The binder covered a surface of loops, flanked by a helix and by strands, on a bacterial Roadblock/LAMTOR2 domain-containing protein. The binder was a 124-residue nanobody, and both chains were numbered sequentially rather than by an antibody scheme. All structures, and all verdicts on whether binding rose, fell or held, were computed rather than measured.

Target sequence: MKNGLMEINETMGVWGSLICDNQGALLEDLTPPALNKATLENVSRHVLDIIGTIGEDLAGLHEVVLHYKQRKVFAVDIQQAILIVICTPSVDIPLLRMSVNVVLARWQSDPKIQKQFEKAFVERV

Starting nanobody: QVQLVESVGGLVQPGDSLRLSCAASGPNFNNLNFAWFRQVPGKEREFVSHILWNGETDYADSVEGRFTISRDSAKRTVYLQMNTLAPEDTAAYYCAAAPRNRVAVYLEGVIDSWGQGTLVTVSS

This is the structural model for those sequences.
Amino acid sequence: MKNGLMEINETMGVWGSLICDNQGALLEDLTPPALNKATLENVSRHVLDIIGTIGEDLAGLHEVVLHYKQRKVFAVDIQQAILIVICTPSVDIPLLRMSVNVVLARWQSDPKIQKQFEKAFVERV
Amino acid sequence: QVQLVESVGGLVQPGDSLRLSCAASGPNFNNLNFAWFRQVPGKEREFVSHILWNGETDYADSVEGRFTISRDSAKRTVYLQMNTLAPEDTAAYYCAAAPRNRVAVYLEGVIDSWGQGTLVTVSS
Repeated sequence: MKNGLMEINETMGVWGSLICDNQGALLEDLTPPALNKATLENVSRHVLDIIGTIGEDLAGLHEVVLHYKQRKVFAVDIQQAILIVICTPSVDIPLLRMSVNVVLARWQSDPKIQKQFEKAFVERV
Repeated sequence: QVQLVESVGGLVQPGDSLRLSCAASGPNFNNLNFAWFRQVPGKEREFVSHILWNGETDYADSVEGRFTISRDSAKRTVYLQMNTLAPEDTAAYYCAAAPRNRVAVYLEGVIDSWGQGTLVTVSS
């Protein structure tokens, strides 16, 4: 998972990225030193709350973009987990989505990574 | 492409201070993100500090509170003020730059331009 996050973070406008489970617990992250673990878990819980609220009203929603004063947050529901990408306000969302989709497709076809997601999901349900 | 030249480092005693400078030549100094990395011989190069185009700064935990990154647009120069130096700070120090839109400069893969490196030795 770390190599996929590194590839995403090399995309223009990306500060960092993380993966959390469906309870908001951090599974993996690659972020600058100023973003401590407690902050990342708070971001994860906020994103989960938003996705949960919107998802009940908009069936089939798989991604969300959150706009903040100094950041954009791109979040993707990958069923067993949530991928969260923290970006500059000027990030090119279509370009970021392409980079994310390449990584997600690679993860989908990697049995080791799929086992990691399944293990985390079973332990949290 | 920007070219980066670090100042001469030095040999210092524990507790001393040293300021490194990095002269940047080329276009668009104000639209670059800058970082300092260091490498102890035989180890991987590690992130030390960055200053982004918008003035945001960050530091590795090992140097937080002791080191300060800054820049001077008129002189087209980036500085690393290193205070309270210790033997573990002995390394080759590298200035690094990336375009404004590549902000994760704590990662080597993001860096477009590197200086030649300058040695800082803190005696034990």

At the start, CDR3 residues between Asn101 and Val110 met the target around Asn9 to Trp15, Leu30 to Pro32, and Thr88. In CDR2, Leu52 and Glu56 lay against target Trp15, and Glu56 formed a salt bridge with target Arg71. Binder Asp58 and framework Phe47 covered the target loop at Pro33 and Ala34.

The first mutant combined N101S and Y106F, and its predicted binding was far weaker than that of the starting design. Binder Asn101 had touched target Met12 and made a backbone hydrogen bond with Gly13, while binder Tyr106 had hydrogen-bonded to target Asn9 and the Trp15 backbone. Phenylalanine lacks the hydroxyl for such bonds, but the mutant could not be placed reliably and neither replacement was isolated.

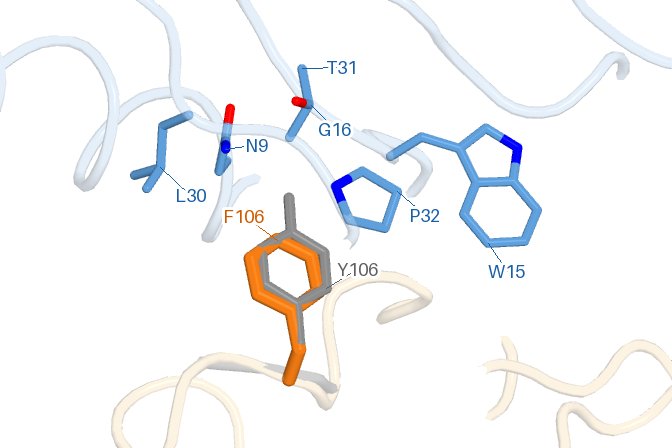
Y106F is laid onto the earlier pose, with the old side chain gray, the new one orange and target residues, including Asn9 and Trp15, blue. Each close-up shows one of several predicted models, with close polar atoms joined by dashes; the text goes by what most predictions agree on, which may be fewer bonds.

After R102P and L107A, the binder showed a large loss in predicted affinity relative to the starting design. Binder Arg102 had hydrogen-bonded to the backbone of target Glu10, and binder Leu107 had rested against target Asn9 and Leu30. No dependable complex emerged. Proline may have distorted the loop, or alanine may have left a gap.

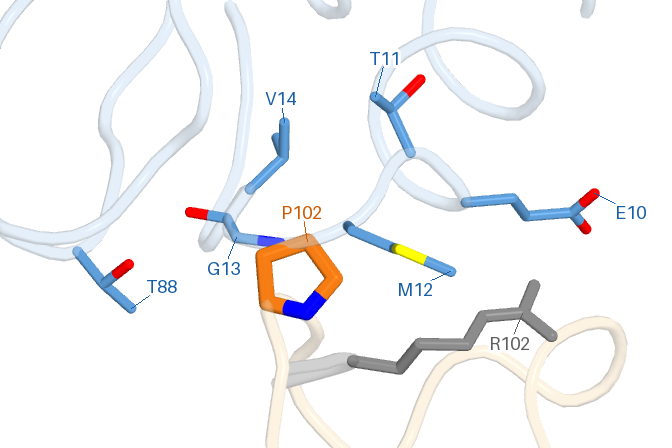
R102P is overlaid on the earlier pose near target Glu10, Thr11 and Met12.

The V103P mutant was predicted to bind more strongly than the starting design. Valine at this CDR3 position had contacted target Trp15 and Thr88; proline kept both and added Gly13 and Val14, although binder Asp58 lost its contact with target Pro33. The compact ring probably fitted closer to the target loop while restraining CDR3. This mutant became the running best.

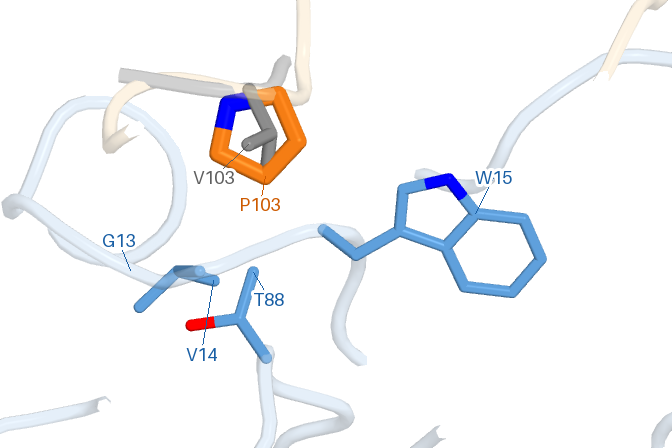
V103P is shown with target Gly13, Val14, Trp15 and Thr88.

The computed affinity conferred by N101S and P103G trailed that of the running best by a wide margin, and the bound arrangement was uncertain. Glycine removed the ring that had met target Gly13 to Trp15 and probably loosened CDR3, while serine shortened the side chain beside target Met12. Either could have contributed.

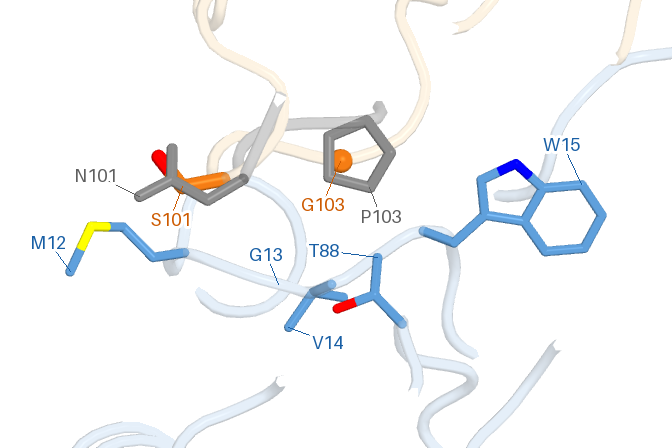
P103G and N101S are superimposed on the earlier pose beside target Met12 to Trp15 and Thr88.

The R102F form of the binder gripped the target more tightly in the prediction. Arginine had hydrogen-bonded to the target's Glu10 backbone and touched Met12, whereas phenylalanine lay against Thr11 and Met12. Binder Asp58 also regained target Pro33, and binder Tyr106 reached target Leu30. A flat ring apparently suited this loop well enough to offset the lost bond, and R102F was carried forward.

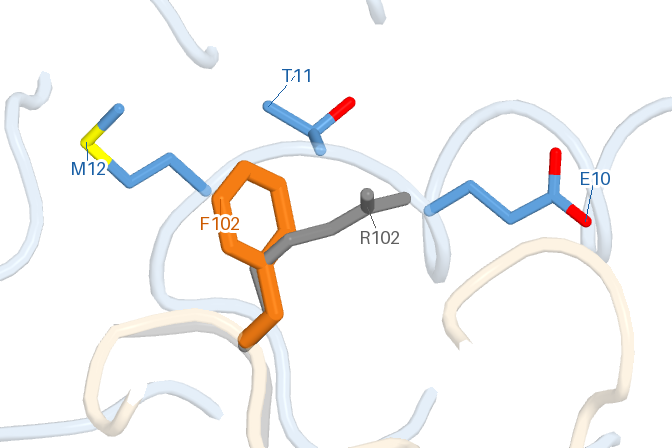
R102F is shown beside target Glu10, Thr11 and Met12.

The next mutant carried N28T, N30D and Y59W, and its modelled binding was stronger than that of the running best. The two CDR1 positions made no lasting target contact before or after. In CDR2, Tyr59 had only grazed target Pro33, whereas tryptophan settled against Ala34. The larger ring offered a plausible explanation, but it was not tested alone. All three replacements were kept.

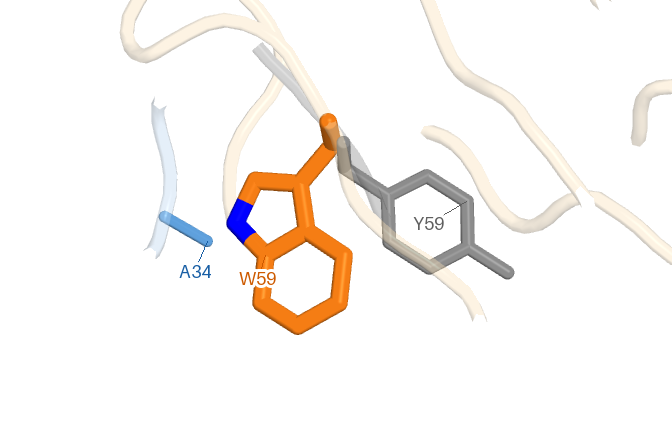
Y59W is shown with target Ala34.

After D112E, predicted affinity remained about level with the running best. Neither acidic side chain at this CDR3 position engaged the target steadily, so the extra length presumably mattered little. The replacement was not adopted.

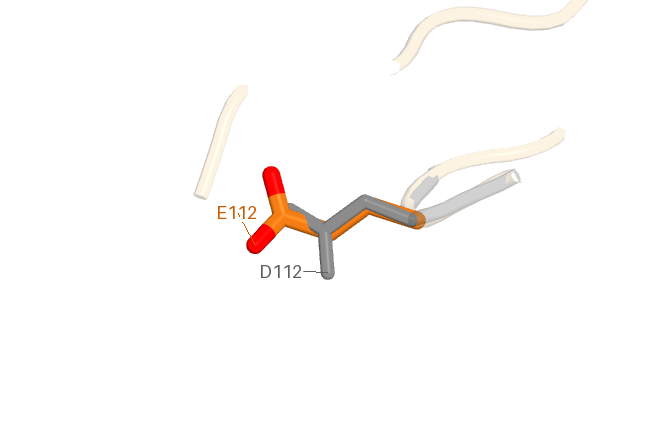
D112E is shown with no target residue close enough to draw.

The mutant with Y106H and G109D was predicted to bind far less strongly than the running best. Binder Tyr106 had hydrogen-bonded to target Asn9 and the backbones of Trp15 and Leu30, and had lain along Leu30 to Pro33. Binder Gly109 had just brushed target Glu10. Without a trustworthy structure, the cause could only be inferred: histidine may have been too short for those bonds, or aspartate may have repelled Glu10.

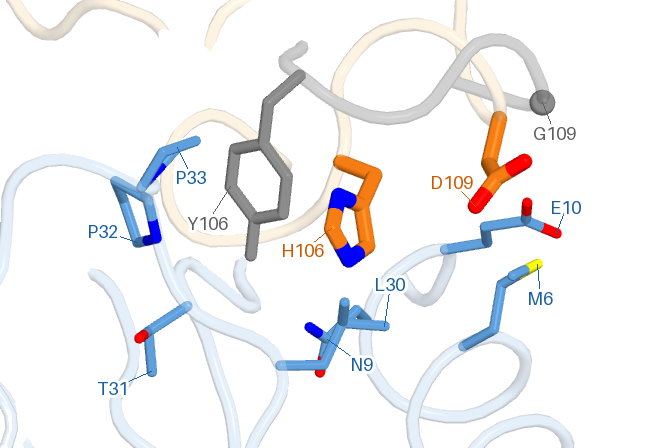
Y106H and G109D are laid onto the earlier pose near target Asn9, Glu10 and Leu30 to Pro33.

The expected affinity with N54D roughly equalled that of the running best. This CDR2 position had no persistent target contact as either residue. Binder Tyr106 lost its hydrogen bond to the backbone of target Leu30, apparently at little cost. The running best was unchanged.

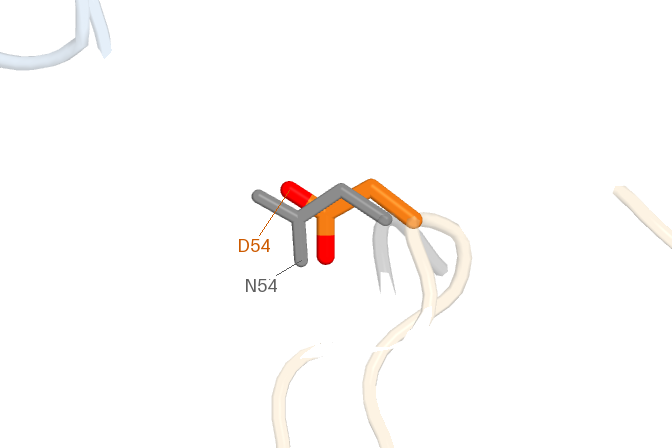
N54D is shown with no target residue in drawing range.

The N31D form was modelled to hold the target about as tightly as the running best. Neither amide nor acid at this CDR1 position made a stable contact, which suggested that the new charge had no partner. It was not retained.

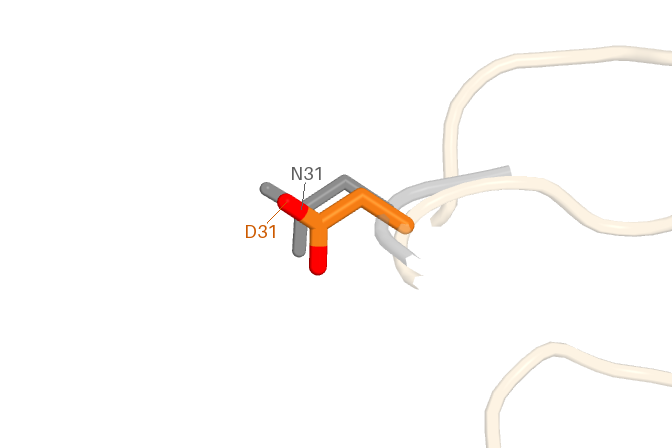
N31D is shown without nearby target residues.

For the A104Y mutant, computed binding was much weaker than that of the running best. The small CDR3 alanine had sat against target Asn9, and with tyrosine no convincing complex was found. The site probably lacked room for a large ring.

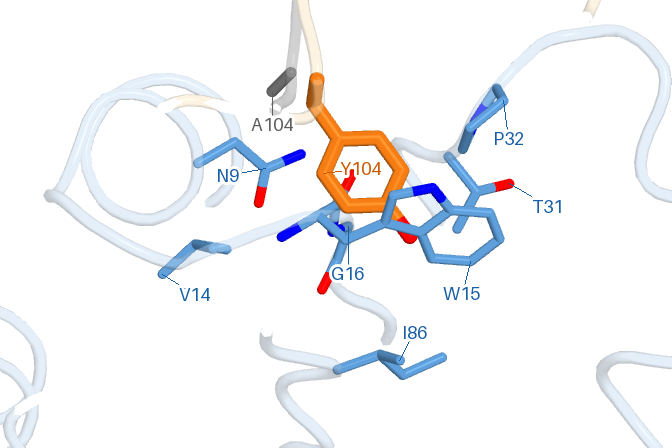
A104Y is overlaid on the earlier pose among target residues including Asn9, Val14, Trp15 and Ile86.

After F102M, the binder showed a steep drop in predicted affinity relative to the running best. Phenylalanine had covered target Thr11 and Met12, but the methionine mutant could not be positioned with confidence. Because arginine had supported a bound structure, hydrophobicity alone seemed not to be the requirement. A planar group, present in arginine and phenylalanine, may have mattered more.

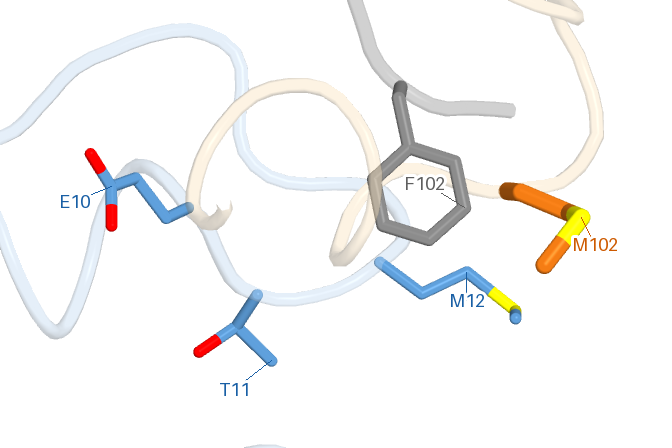
F102M is superimposed on the earlier pose beside target Glu10, Thr11 and Met12.

With Y106F alone, the binder was expected to bind far less strongly than the running best. No reliable complex was obtained, although only a hydroxyl had been removed. This implicated the tyrosine's hydrogen bonds, particularly those to target Asn9 and the Trp15 backbone, since the bond to Leu30 had been lost earlier without evident penalty.

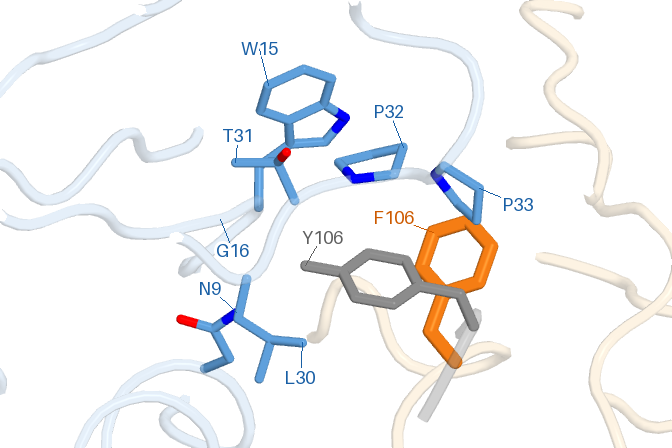
Y106F is laid onto the earlier pose near target Asn9, Trp15 and Leu30 to Pro33.

The predicted affinity conferred by N54D and V105P exceeded that of the running best. Neither position contacted the target steadily before or after. Elsewhere, binder Glu56 gained a hydrogen bond to target Trp15 and binder Trp59 a backbone-to-backbone bond with target Ala34, while binder Tyr106 lost its bond to target Leu30. As N54D alone had been neutral, the gain probably depended on the proline, perhaps through stiffening of CDR3. Both replacements were carried forward.

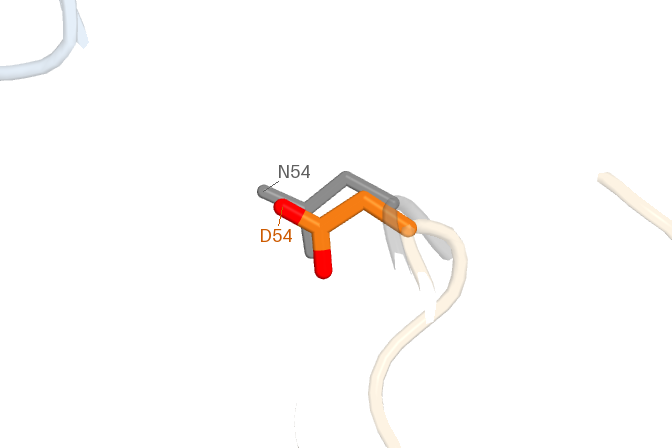
N54D is shown with no target residue near enough to include.

The form with L107I and V110I gripped the target far less tightly in the prediction, and its placement was unresolved. In CDR3, Leu107 had nestled against target Met6, Asn9 and Leu30, and Val110 against target Glu10. Shifting a branch or adding a carbon may have spoiled a close fit along the helix, but the two effects were not separated.

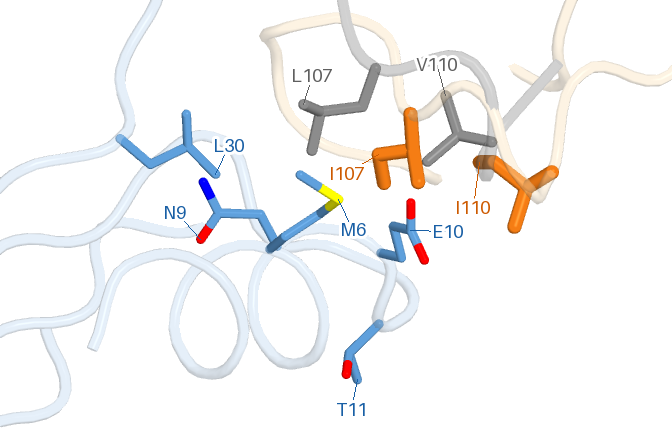
L107I and V110I are overlaid on the earlier pose near target Met6, Asn9, Glu10 and Leu30.

Another mutant paired N31D with L32Y, and its modelled binding was on par with that of the running best. Both CDR1 positions remained without steady target contacts. Binder Leu107 gained a contact with target Glu10 to no evident benefit, and the pair was set aside.

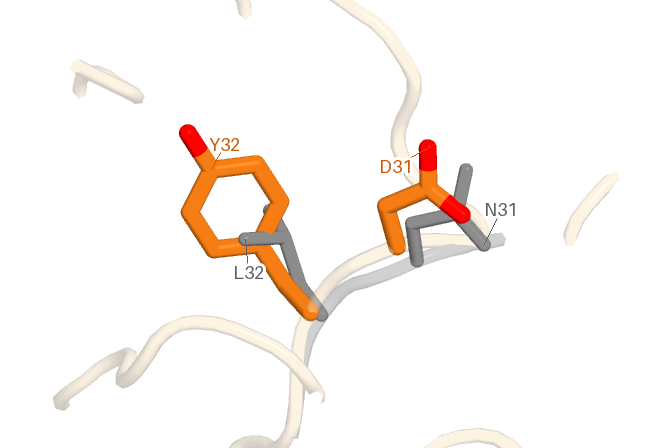
N31D and L32Y are shown without nearby target residues.

After E56Q, P103G and L107R, computed affinity fell far below that of the running best, and no credible bound structure remained. Glutamine removed the charge that had paired with target Arg71, glycine removed the ring beside target Gly13 to Trp15, and arginine put a charge where leucine had met target Met6 and Leu30. Any of these might have been responsible.

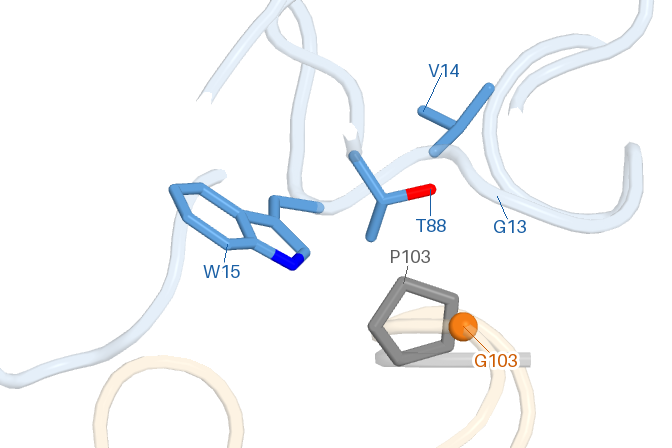
P103G is shown with target Gly13, Val14, Trp15 and Thr88.

The mutant with N31D and D112E was predicted to bind about as strongly as the running best. As when each was tried separately, neither position held a target contact before or after, and neither replacement was kept.

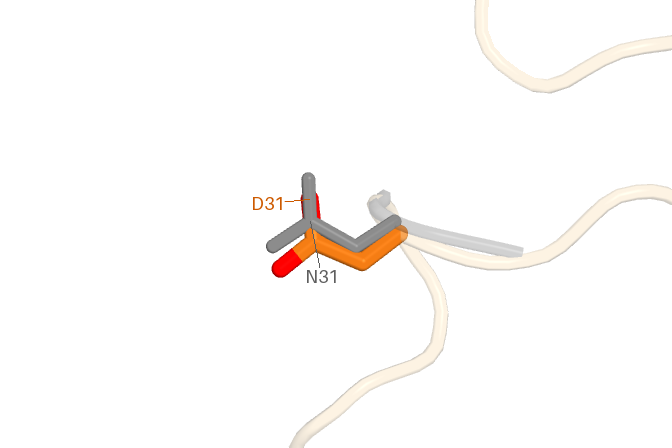
N31D is shown with no target residue close enough to draw.

The best design overall carried N28T, N30D, N54D, Y59W, R102F, V103P and V105P. It was predicted to bind far better than the starting nanobody, and its interface was modelled with confidence.

Final sequence: QVQLVESVGGLVQPGDSLRLSCAASGPTFDNLNFAWFRQVPGKEREFVSHILWDGETDWADSVEGRFTISRDSAKRTVYLQMNTLAPEDTAAYYCAAAPRNFPAPYLEGVIDSWGQGTLVTVSS

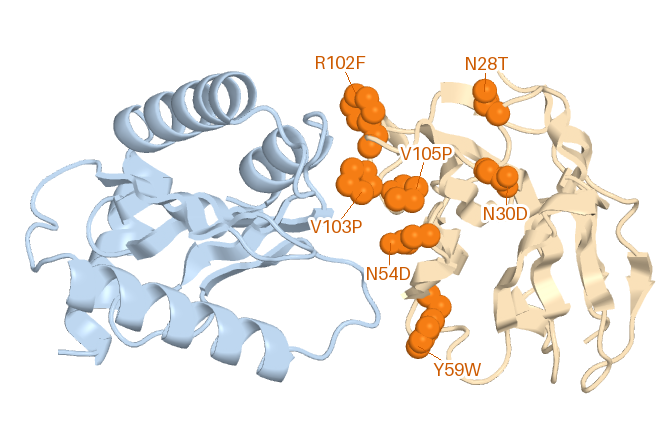
The whole final complex is shown with the target pale blue, the binder pale orange and side chains that differ from the start as orange spheres.

Taken together, the predictions favored a closely fitted CDR3. They called for tyrosine at binder position 106, with its hydroxyl available to target Asn9 and the Trp15 backbone, and for phenylalanine at binder position 102, against target Thr11 and Met12. They preferred proline at binder position 103 and, in the company of Asp54, at 105. The favored binder also kept a small Ala104, Asn101 beside target Met12 and Gly13, and its own Leu107 and Val110 along the target helix, although the last three positions were changed only in combinations.

Outside CDR3, the favored interface paired acidic binder Glu56 with target Arg71 and Trp15, and set binder Phe47, His50, Asp58 and Trp59 around target Pro32 to Ala34. The predictions disfavored removing the binder's hydroxyl at 106, placing methionine at 102 or adding a bulky ring at 104, as well as every combination that replaced Asn101 or Leu107 or put glycine at 103. Acidic replacements away from the interface brought no predicted gain on their own.